Scientist: The target is a putative beta-1,4-N-acetylgalactosaminyltransferase from Helicobacter, possibly just one domain of it, and the binder is a 75-residue minibinder.

Target sequence: MYVKHKGYFQADKNATSIYSPRNPWAYIRVRNEAHTLRACLYSILPAIQRGVIGYNDCDDGSEEIILEFCEKFPSFIPVKYPHYIDFANPQSEENKLYMYYAYVLKVVPKYEWLVKIDVDHIYEARKLFKSFYLAQKSMGYGVAFTH

Starting design: MSVREAARLVEEELRKRGIDVDEMKRRAKEGDISPLASIYLEDVFYKLFNNDLLDYFEENPDEMVEFYEILLGLD

The predicted pose of the binder on its target:
Amino acid sequence: MYVKHKGYFQADKNATSIYSPRNPWAYIRVRNEAHTLRACLYSILPAIQRGVIGYNDCDDGSEEIILEFCEKFPSFIPVKYPHYIDFANPQSEENKLYMYYAYVLKVVPKYEWLVKIDVDHIYEARKLFKSFYLAQKSMGYGVAFTH
Amino acid sequence: MSVREAARLVEEELRKRGIDVDEMKRRAKEGDISPLASIYLEDVFYKLFNNDLLDYFEENPDEMVEFYEILLGLD
Repeated sequence: MYVKHKGYFQADKNATSIYSPRNPWAYIRVRNEAHTLRACLYSILPAIQRGVIGYNDCDDGSEEIILEFCEKFPSFIPVKYPHYIDFANPQSEENKLYMYYAYVLKVVPKYEWLVKIDVDHIYEARKLFKSFYLAQKSMGYGVAFTH
Repeated sequence: MSVREAARLVEEELRKRGIDVDEMKRRAKEGDISPLASIYLEDVFYKLFNNDLLDYFEENPDEMVEFYEILLGLD
């Protein structure tokens, strides 16, 4: 039986992932943000049901936090990018930022809506949910559609 | 007030509002957090403590994490 929701994230009977950004995937990238990471991830839970958490080149405990979180909340998928990123003089394509972005994005099914989550922020879930109905970008939020 | 006591008070208020808290915890353990979106947590918290949830935990974000874990039965 499908349970009706009446909170912030109320299911819209006429919305689908193709036509509505109301149930987006969180798109999250992490590098060495252990001090705010756990709080950020928990703060989005009332507004976001699933996501992808990409990370690379972490040595501050961020990886452990991500894996622990994804074990507790398996609708969030951890994605380790196995290369460092060199913004100045990349030695190959795999050291370039766009390759990392694409690697993480491949986890999200086509025809889904994404919302970018910045892990240095702790979100007000109600405001985050409301932003899914606004323009693709607002103060710290962005919504995009995968093809 | 301890994080556990705050969570207990929130759970009591949710039950008064007809929310099946035990079912919410059971679903969270199965990986389904969708009930969390339906309880108006920020409004419930404000009613009980006359303070916003994020402001209350501003100085101790690890306590906010513990609060959520208790609420979801994942502690």

What is the site like?

Colleague: Target helices supply a largely hydrophobic patch around Y42, L45 and P46, with F73 in a loop and the basic K72 nearby. The site also spans the loop at Y8 and the stretch from I122 to R126. All structures here are computer models, and the binding effects are predicted from their interfaces, not measured.

Scientist: The first trial makes S38A/L41V/E42D in binder helices 3 and 4. What happens?

Colleague: The modelled interaction gets much weaker, and no reliable binding pose emerges. Binder E42 originally rests against target Y8, hydrogen-bonds to the backbone of A125 and R126, and forms a salt bridge with R126. The shorter aspartate may not reach, though the other edits could contribute. The starting design remains the running best.

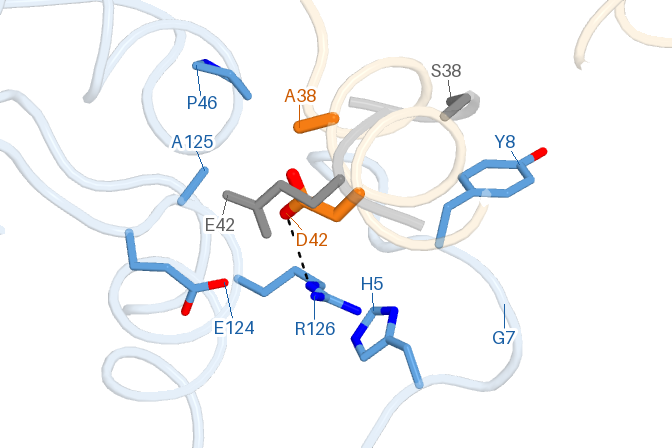
Binder edits E42D and S38A near target Y8, A125 and R126, with old side chains gray, new ones orange and target residues blue. Each close-up shows one of several predicted models, with close polar atoms joined by dashes; the description keeps to bonds found in a majority of the models.

Scientist: What about A37G/E42P, in the same helices?

Colleague: The modelled interface improves, making this the running best. Binder P42 lies against target A125 and R126 without glutamate's polar bonds, while G37 gives up alanine's contact with target F9. The binder shifts, bringing its L41 onto target P46 and letting its N51 hydrogen-bond to target R126. The new seating may explain the gain, but neither edit can be credited alone.

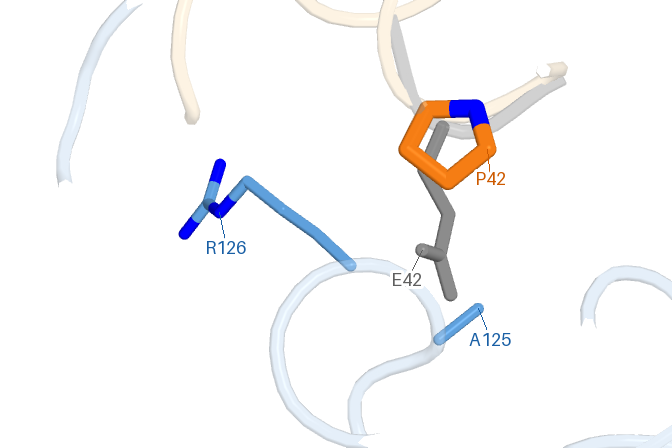
Binder edit E42P beside target A125 and R126.

Scientist: Next is D43A/N51F/L72Q, in helix 4, a loop and helix 6.

Colleague: That is predicted to destabilize the complex greatly, leaving its arrangement uncertain. In the running best, binder D43 touches target Y8, N51 bonds to target R126, and L72 sits against target F73. Phenylalanine cannot make that hydrogen bond, and polar glutamine may suit the aromatic ring less than leucine does.

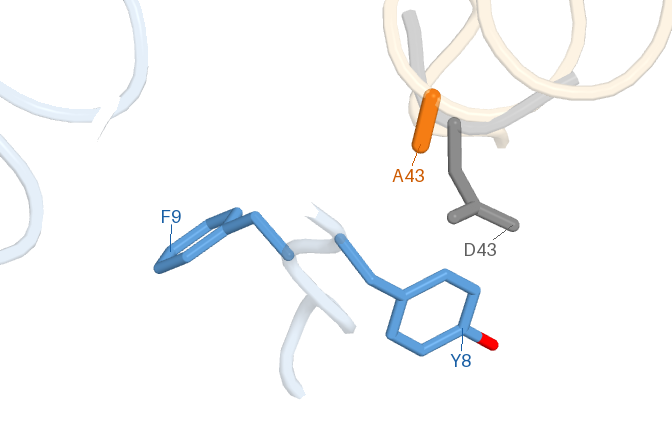
Binder edit D43A near target Y8 and F9.

Scientist: And P42E/Y68W, restoring the glutamate and enlarging a ring in helix 6?

Colleague: The modelled interface deteriorates sharply, with no dependable pose. Binder P42 was against target A125 and R126, and Y68 against target Y42 and P46. Both replacements look chemically reasonable for those partners, so the contacts don't explain it.

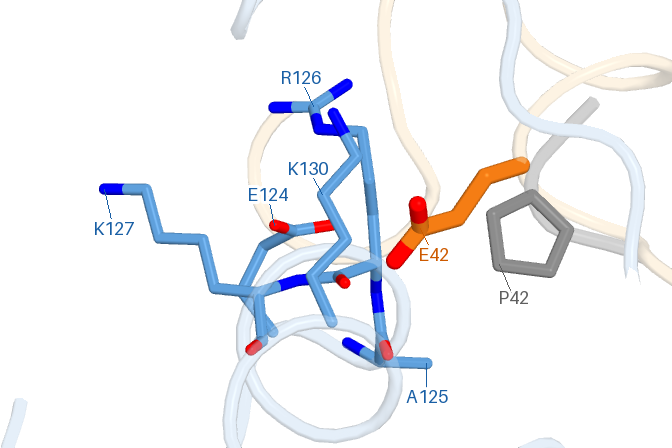
Binder edit P42E near target E124, A125 and R126.

Scientist: How does A28V/L41F/L54F fare, in helices 2, 4 and 5?

Colleague: The modelled interaction becomes far weaker, and the binder cannot be placed with confidence. Its A28 only grazed target K72, while L41 met target P46 and L54 met target E124. All the replacements are bulkier, so crowding somewhere is plausible.

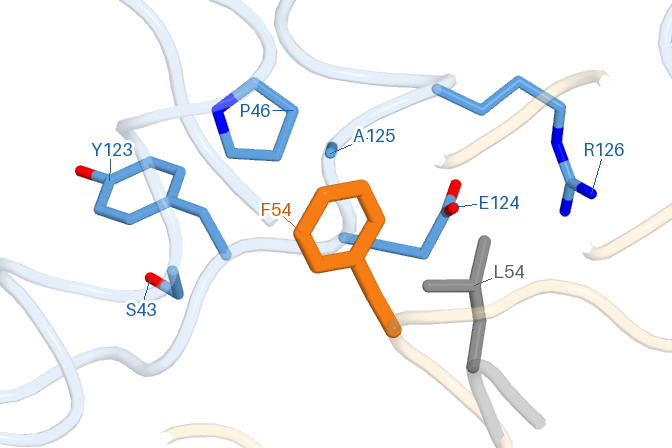
Binder edit L54F near target Y123, E124 and R126.

Scientist: Then R17Y/I33A/D43E, in helices 1, 3 and 4?

Colleague: The modelled interface deteriorates greatly. Binder A33 still meets target Q49 and F73, with less hydrophobic surface to offer. E43 gains a hydrogen bond to the backbone of target F9, while Y17 makes no lasting contact. Elsewhere, binder N51 loses its bond to target R126, and binder L36 and L74 leave target Q49 and K72. The new bond apparently cannot offset the losses.

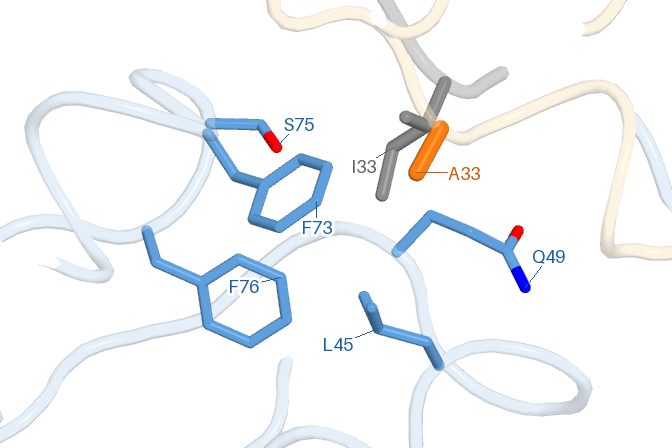
Binder edit I33A beside target Q49 and F73.

Scientist: What do the loop edits G31V/Y40L/E58A do?

Colleague: They are predicted to destabilize the complex severely, and no clear pose is found. Binder Y40 was nestled against target F9, A11 and F129, a surface leucine may cover less well. Binder G31 and E58 hardly reached the target, though replacing a loop glycine can strain the backbone.

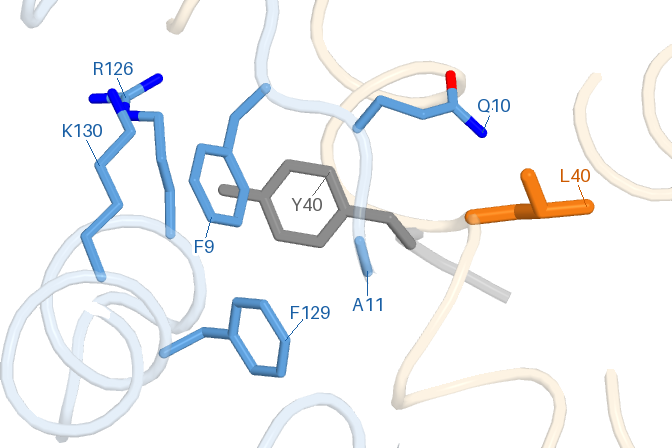
Binder edit Y40L near target F9, A11 and F129.

Scientist: Now A28V/P42E/Y68W, across helices 2, 4 and 6.

Colleague: The modelled interaction gets stronger, and this becomes the running best. Binder E42 hydrogen-bonds to target Y8 and the backbone of R126, while W68 covers target Y42 and P46 as tyrosine did. As the binder resettles, its G37 makes a backbone-to-backbone hydrogen bond with target Y8, D43 forms a salt bridge with target R126, and L36 returns to target P46. Binder L41 leaves P46, and Y40 leaves target F9.

A28V is the only difference from the earlier P42E/Y68W trial, so it makes the difference in this combination. Yet binder V28 merely brushes target K72 and F73. Its effect may be indirect, perhaps through how the binder's helices sit together.

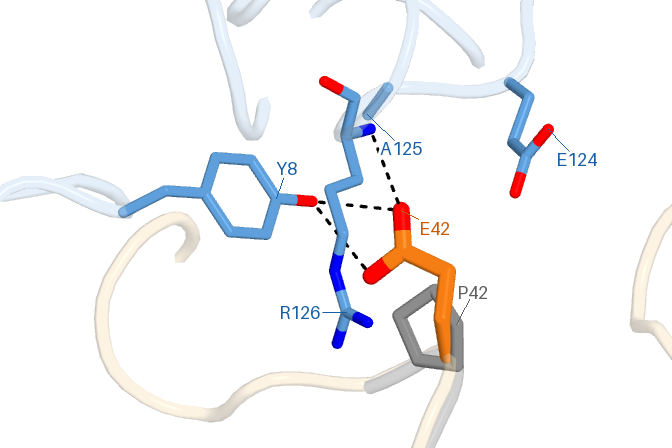
Binder edit P42E beside target Y8, A125 and R126.

Scientist: What follows from G37Q/L74E, in helix 3 and the tail?

Colleague: A far weaker modelled interaction, without a trustworthy pose. Binder G37 lay close enough to bond with the backbone of target Y8, and glutamine may obstruct that approach. L74E also puts a charge where leucine met the nonpolar ring of target F73.

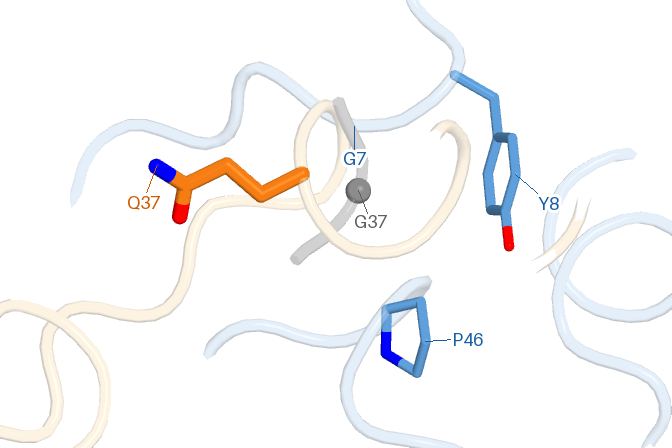
Binder edit G37Q near target G7, Y8 and P46.

Scientist: And W68D/E69R, both in helix 6?

Colleague: The modelled interface deteriorates drastically, and the pose is unresolved. Aspartate removes the broad binder ring that covered target Y42 and P46. Binder E69 had a hydrogen bond to target Y42 and a salt bridge with K72, so arginine would bring like charges together. Either could be costly.

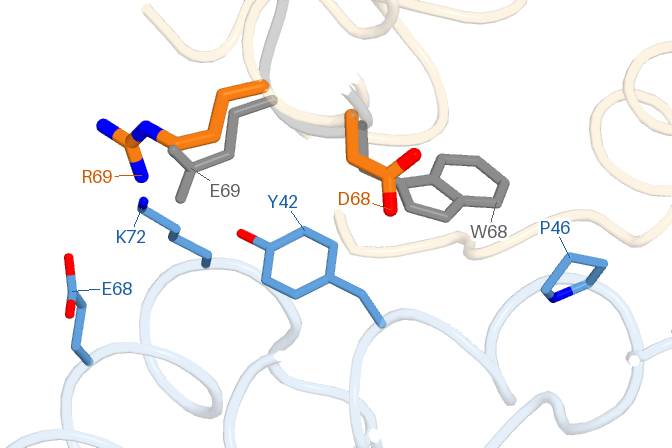
Binder edits W68D and E69R near target Y42, P46 and K72.

Scientist: How about G31N/E42Y/V65Y, in a loop and helices 4 and 6?

Colleague: The prediction is a greatly destabilized complex with no settled geometry. Binder position 42 loses the carboxylate that bonded to target Y8 and R126. Binder V65 fitted against target R38, A39 and Y42, where tyrosine may be too large. G31 only skimmed target P74.

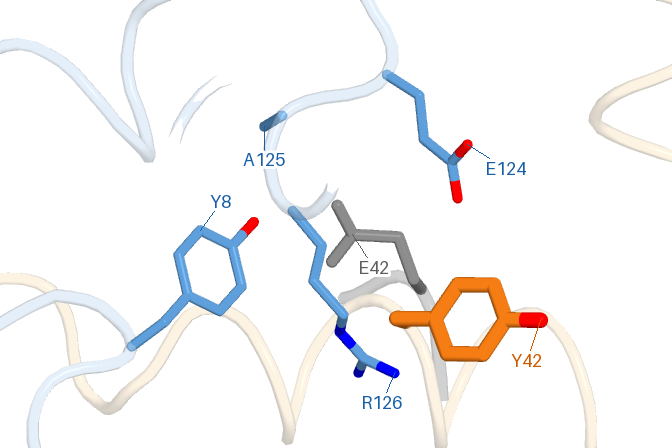
Binder edit E42Y near target Y8 and R126.

Scientist: Next comes L36A/Y40A, in helix 3 and the following loop.

Colleague: The modelled interaction gets much weaker. Binder L36 lay on target L45 and P46, whereas alanine just grazes F9 and P46. Binder A40 keeps no stable contact where tyrosine met target Y8. The pose moves, pulling binder M64 off target I122 and V65 off target A39. Those larger side chains probably help seat helix 6 too.

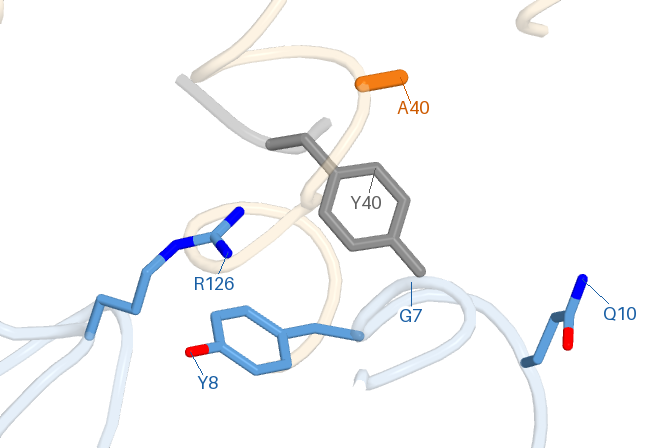
Binder edit Y40A near target G7 and Y8.

Scientist: What of I33F/L36Y/Y40S, in that same region?

Colleague: Here the modelled interface deteriorates steeply, and no convincing placement appears. Binder I33 fitted against target Q49 and F73, and L36 against L45 and P46, so rings may overfill those spaces. Serine also removes the binder ring beside target Y8.

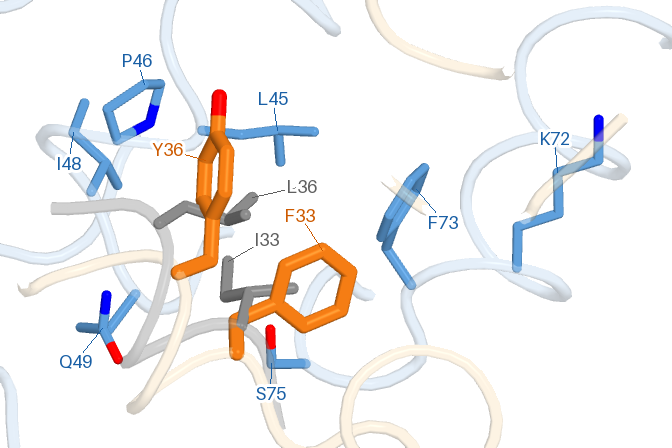
Binder edits I33F and L36Y near target L45, P46, Q49 and F73.

Scientist: And G37F/E42P/P61Q, in helices 3, 4 and 6?

Colleague: The set is predicted to destabilize the complex heavily, leaving the pose in doubt. Phenylalanine may block binder residue 37 from approaching target Y8, and proline cannot make E42's bonds to target Y8 and R126. Binder P61 had only glancing contact with target A39 and I122. Proline at 42 featured in an earlier improvement, so its effect may depend on its neighbours.

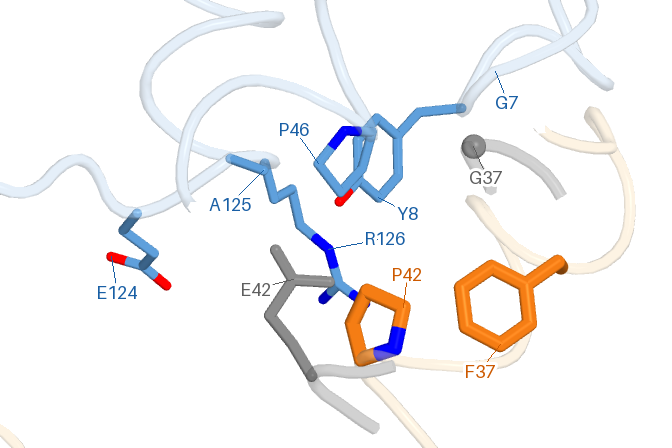
Binder edits G37F and E42P near target Y8, A125 and R126.

Scientist: What does S34K/E42H/D43E do, in helices 3 and 4?

Colleague: It makes the modelled interaction far weaker. Binder K34 scarcely reaches target Q49, like serine before it, and E43 keeps the salt bridge with target R126. H42 leans on target R126 and F129 without glutamate's hydrogen bonds. In the shifted pose, binder I33 gains target F76, but L36 leaves target L45 and P46, and G37 loses its bond to target Y8. The salt bridge alone does not seem to hold the arrangement.

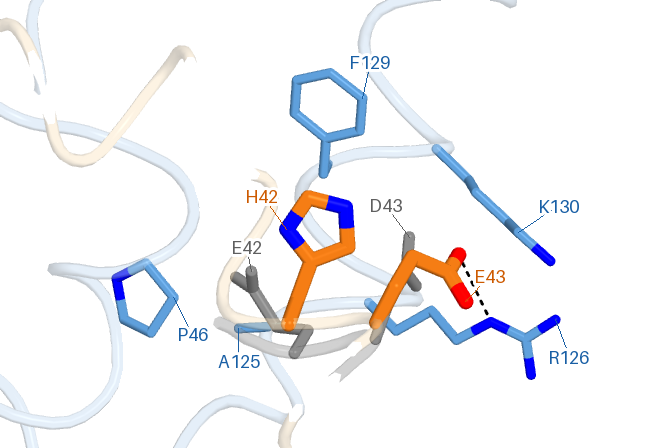
Binder edits E42H and D43E near target R126 and F129.

Scientist: How does G31V/L54R/M64N turn out, in a loop and helices 5 and 6?

Colleague: The modelled interface deteriorates greatly, with no credible pose. Binder M64 reached target A39 and I122, which probably suit the short, polar asparagine poorly. Arginine at binder position 54 could in principle pair with target E124, which leucine touched, but no benefit shows. Valine may also strain the binder loop near target P74.

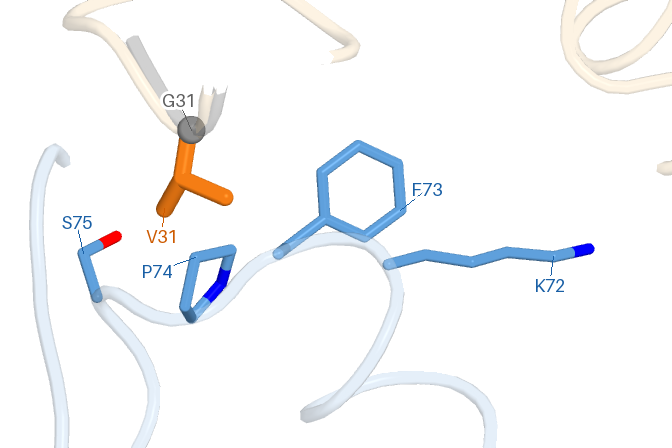
Binder edit G31V near target F73 and P74.

Scientist: Which design is best overall?

Colleague: The one from the A28V/P42E/Y68W trial. It differs from the start by A28V/A37G/Y68W, with E42 restored. Its modelled interaction is far stronger than the starting design's, and its interface is predicted with confidence.

Final design: MSVREAARLVEEELRKRGIDVDEMKRRVKEGDISPLGSIYLEDVFYKLFNNDLLDYFEENPDEMVEFWEILLGLD

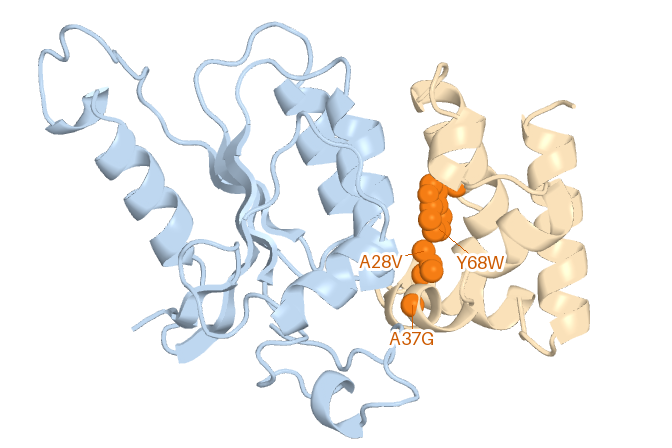
The final complex, with the target pale blue, the binder pale orange and side chains that differ from the start as orange spheres.

Scientist: So what does this target want from a binder?

Colleague: The predictions favor hydrophobic cover bordered by well-placed acids. Binder I33, L72 and L74 gather around target F73, L36 covers L45 and P46, and an aromatic at 68 covers Y42 and P46. Binder M64 and V65 sit by target A39, L54 by E124, and Y40 by Y8.

Among the acids, binder E42 bonds to target Y8 and R126, D43 pairs with R126, and E69 engages Y42 and K72. Glycine at binder position 37 probably allows the close backbone approach to target Y8, and V28 helps alongside E42 and W68 despite little direct contact.

The predictions argue against bulk at binder position 37, shrinking or overfilling the hydrophobic contacts, making them polar, and putting a positive charge opposite target K72. Since every trial combines edits, these are patterns rather than verdicts on single residues.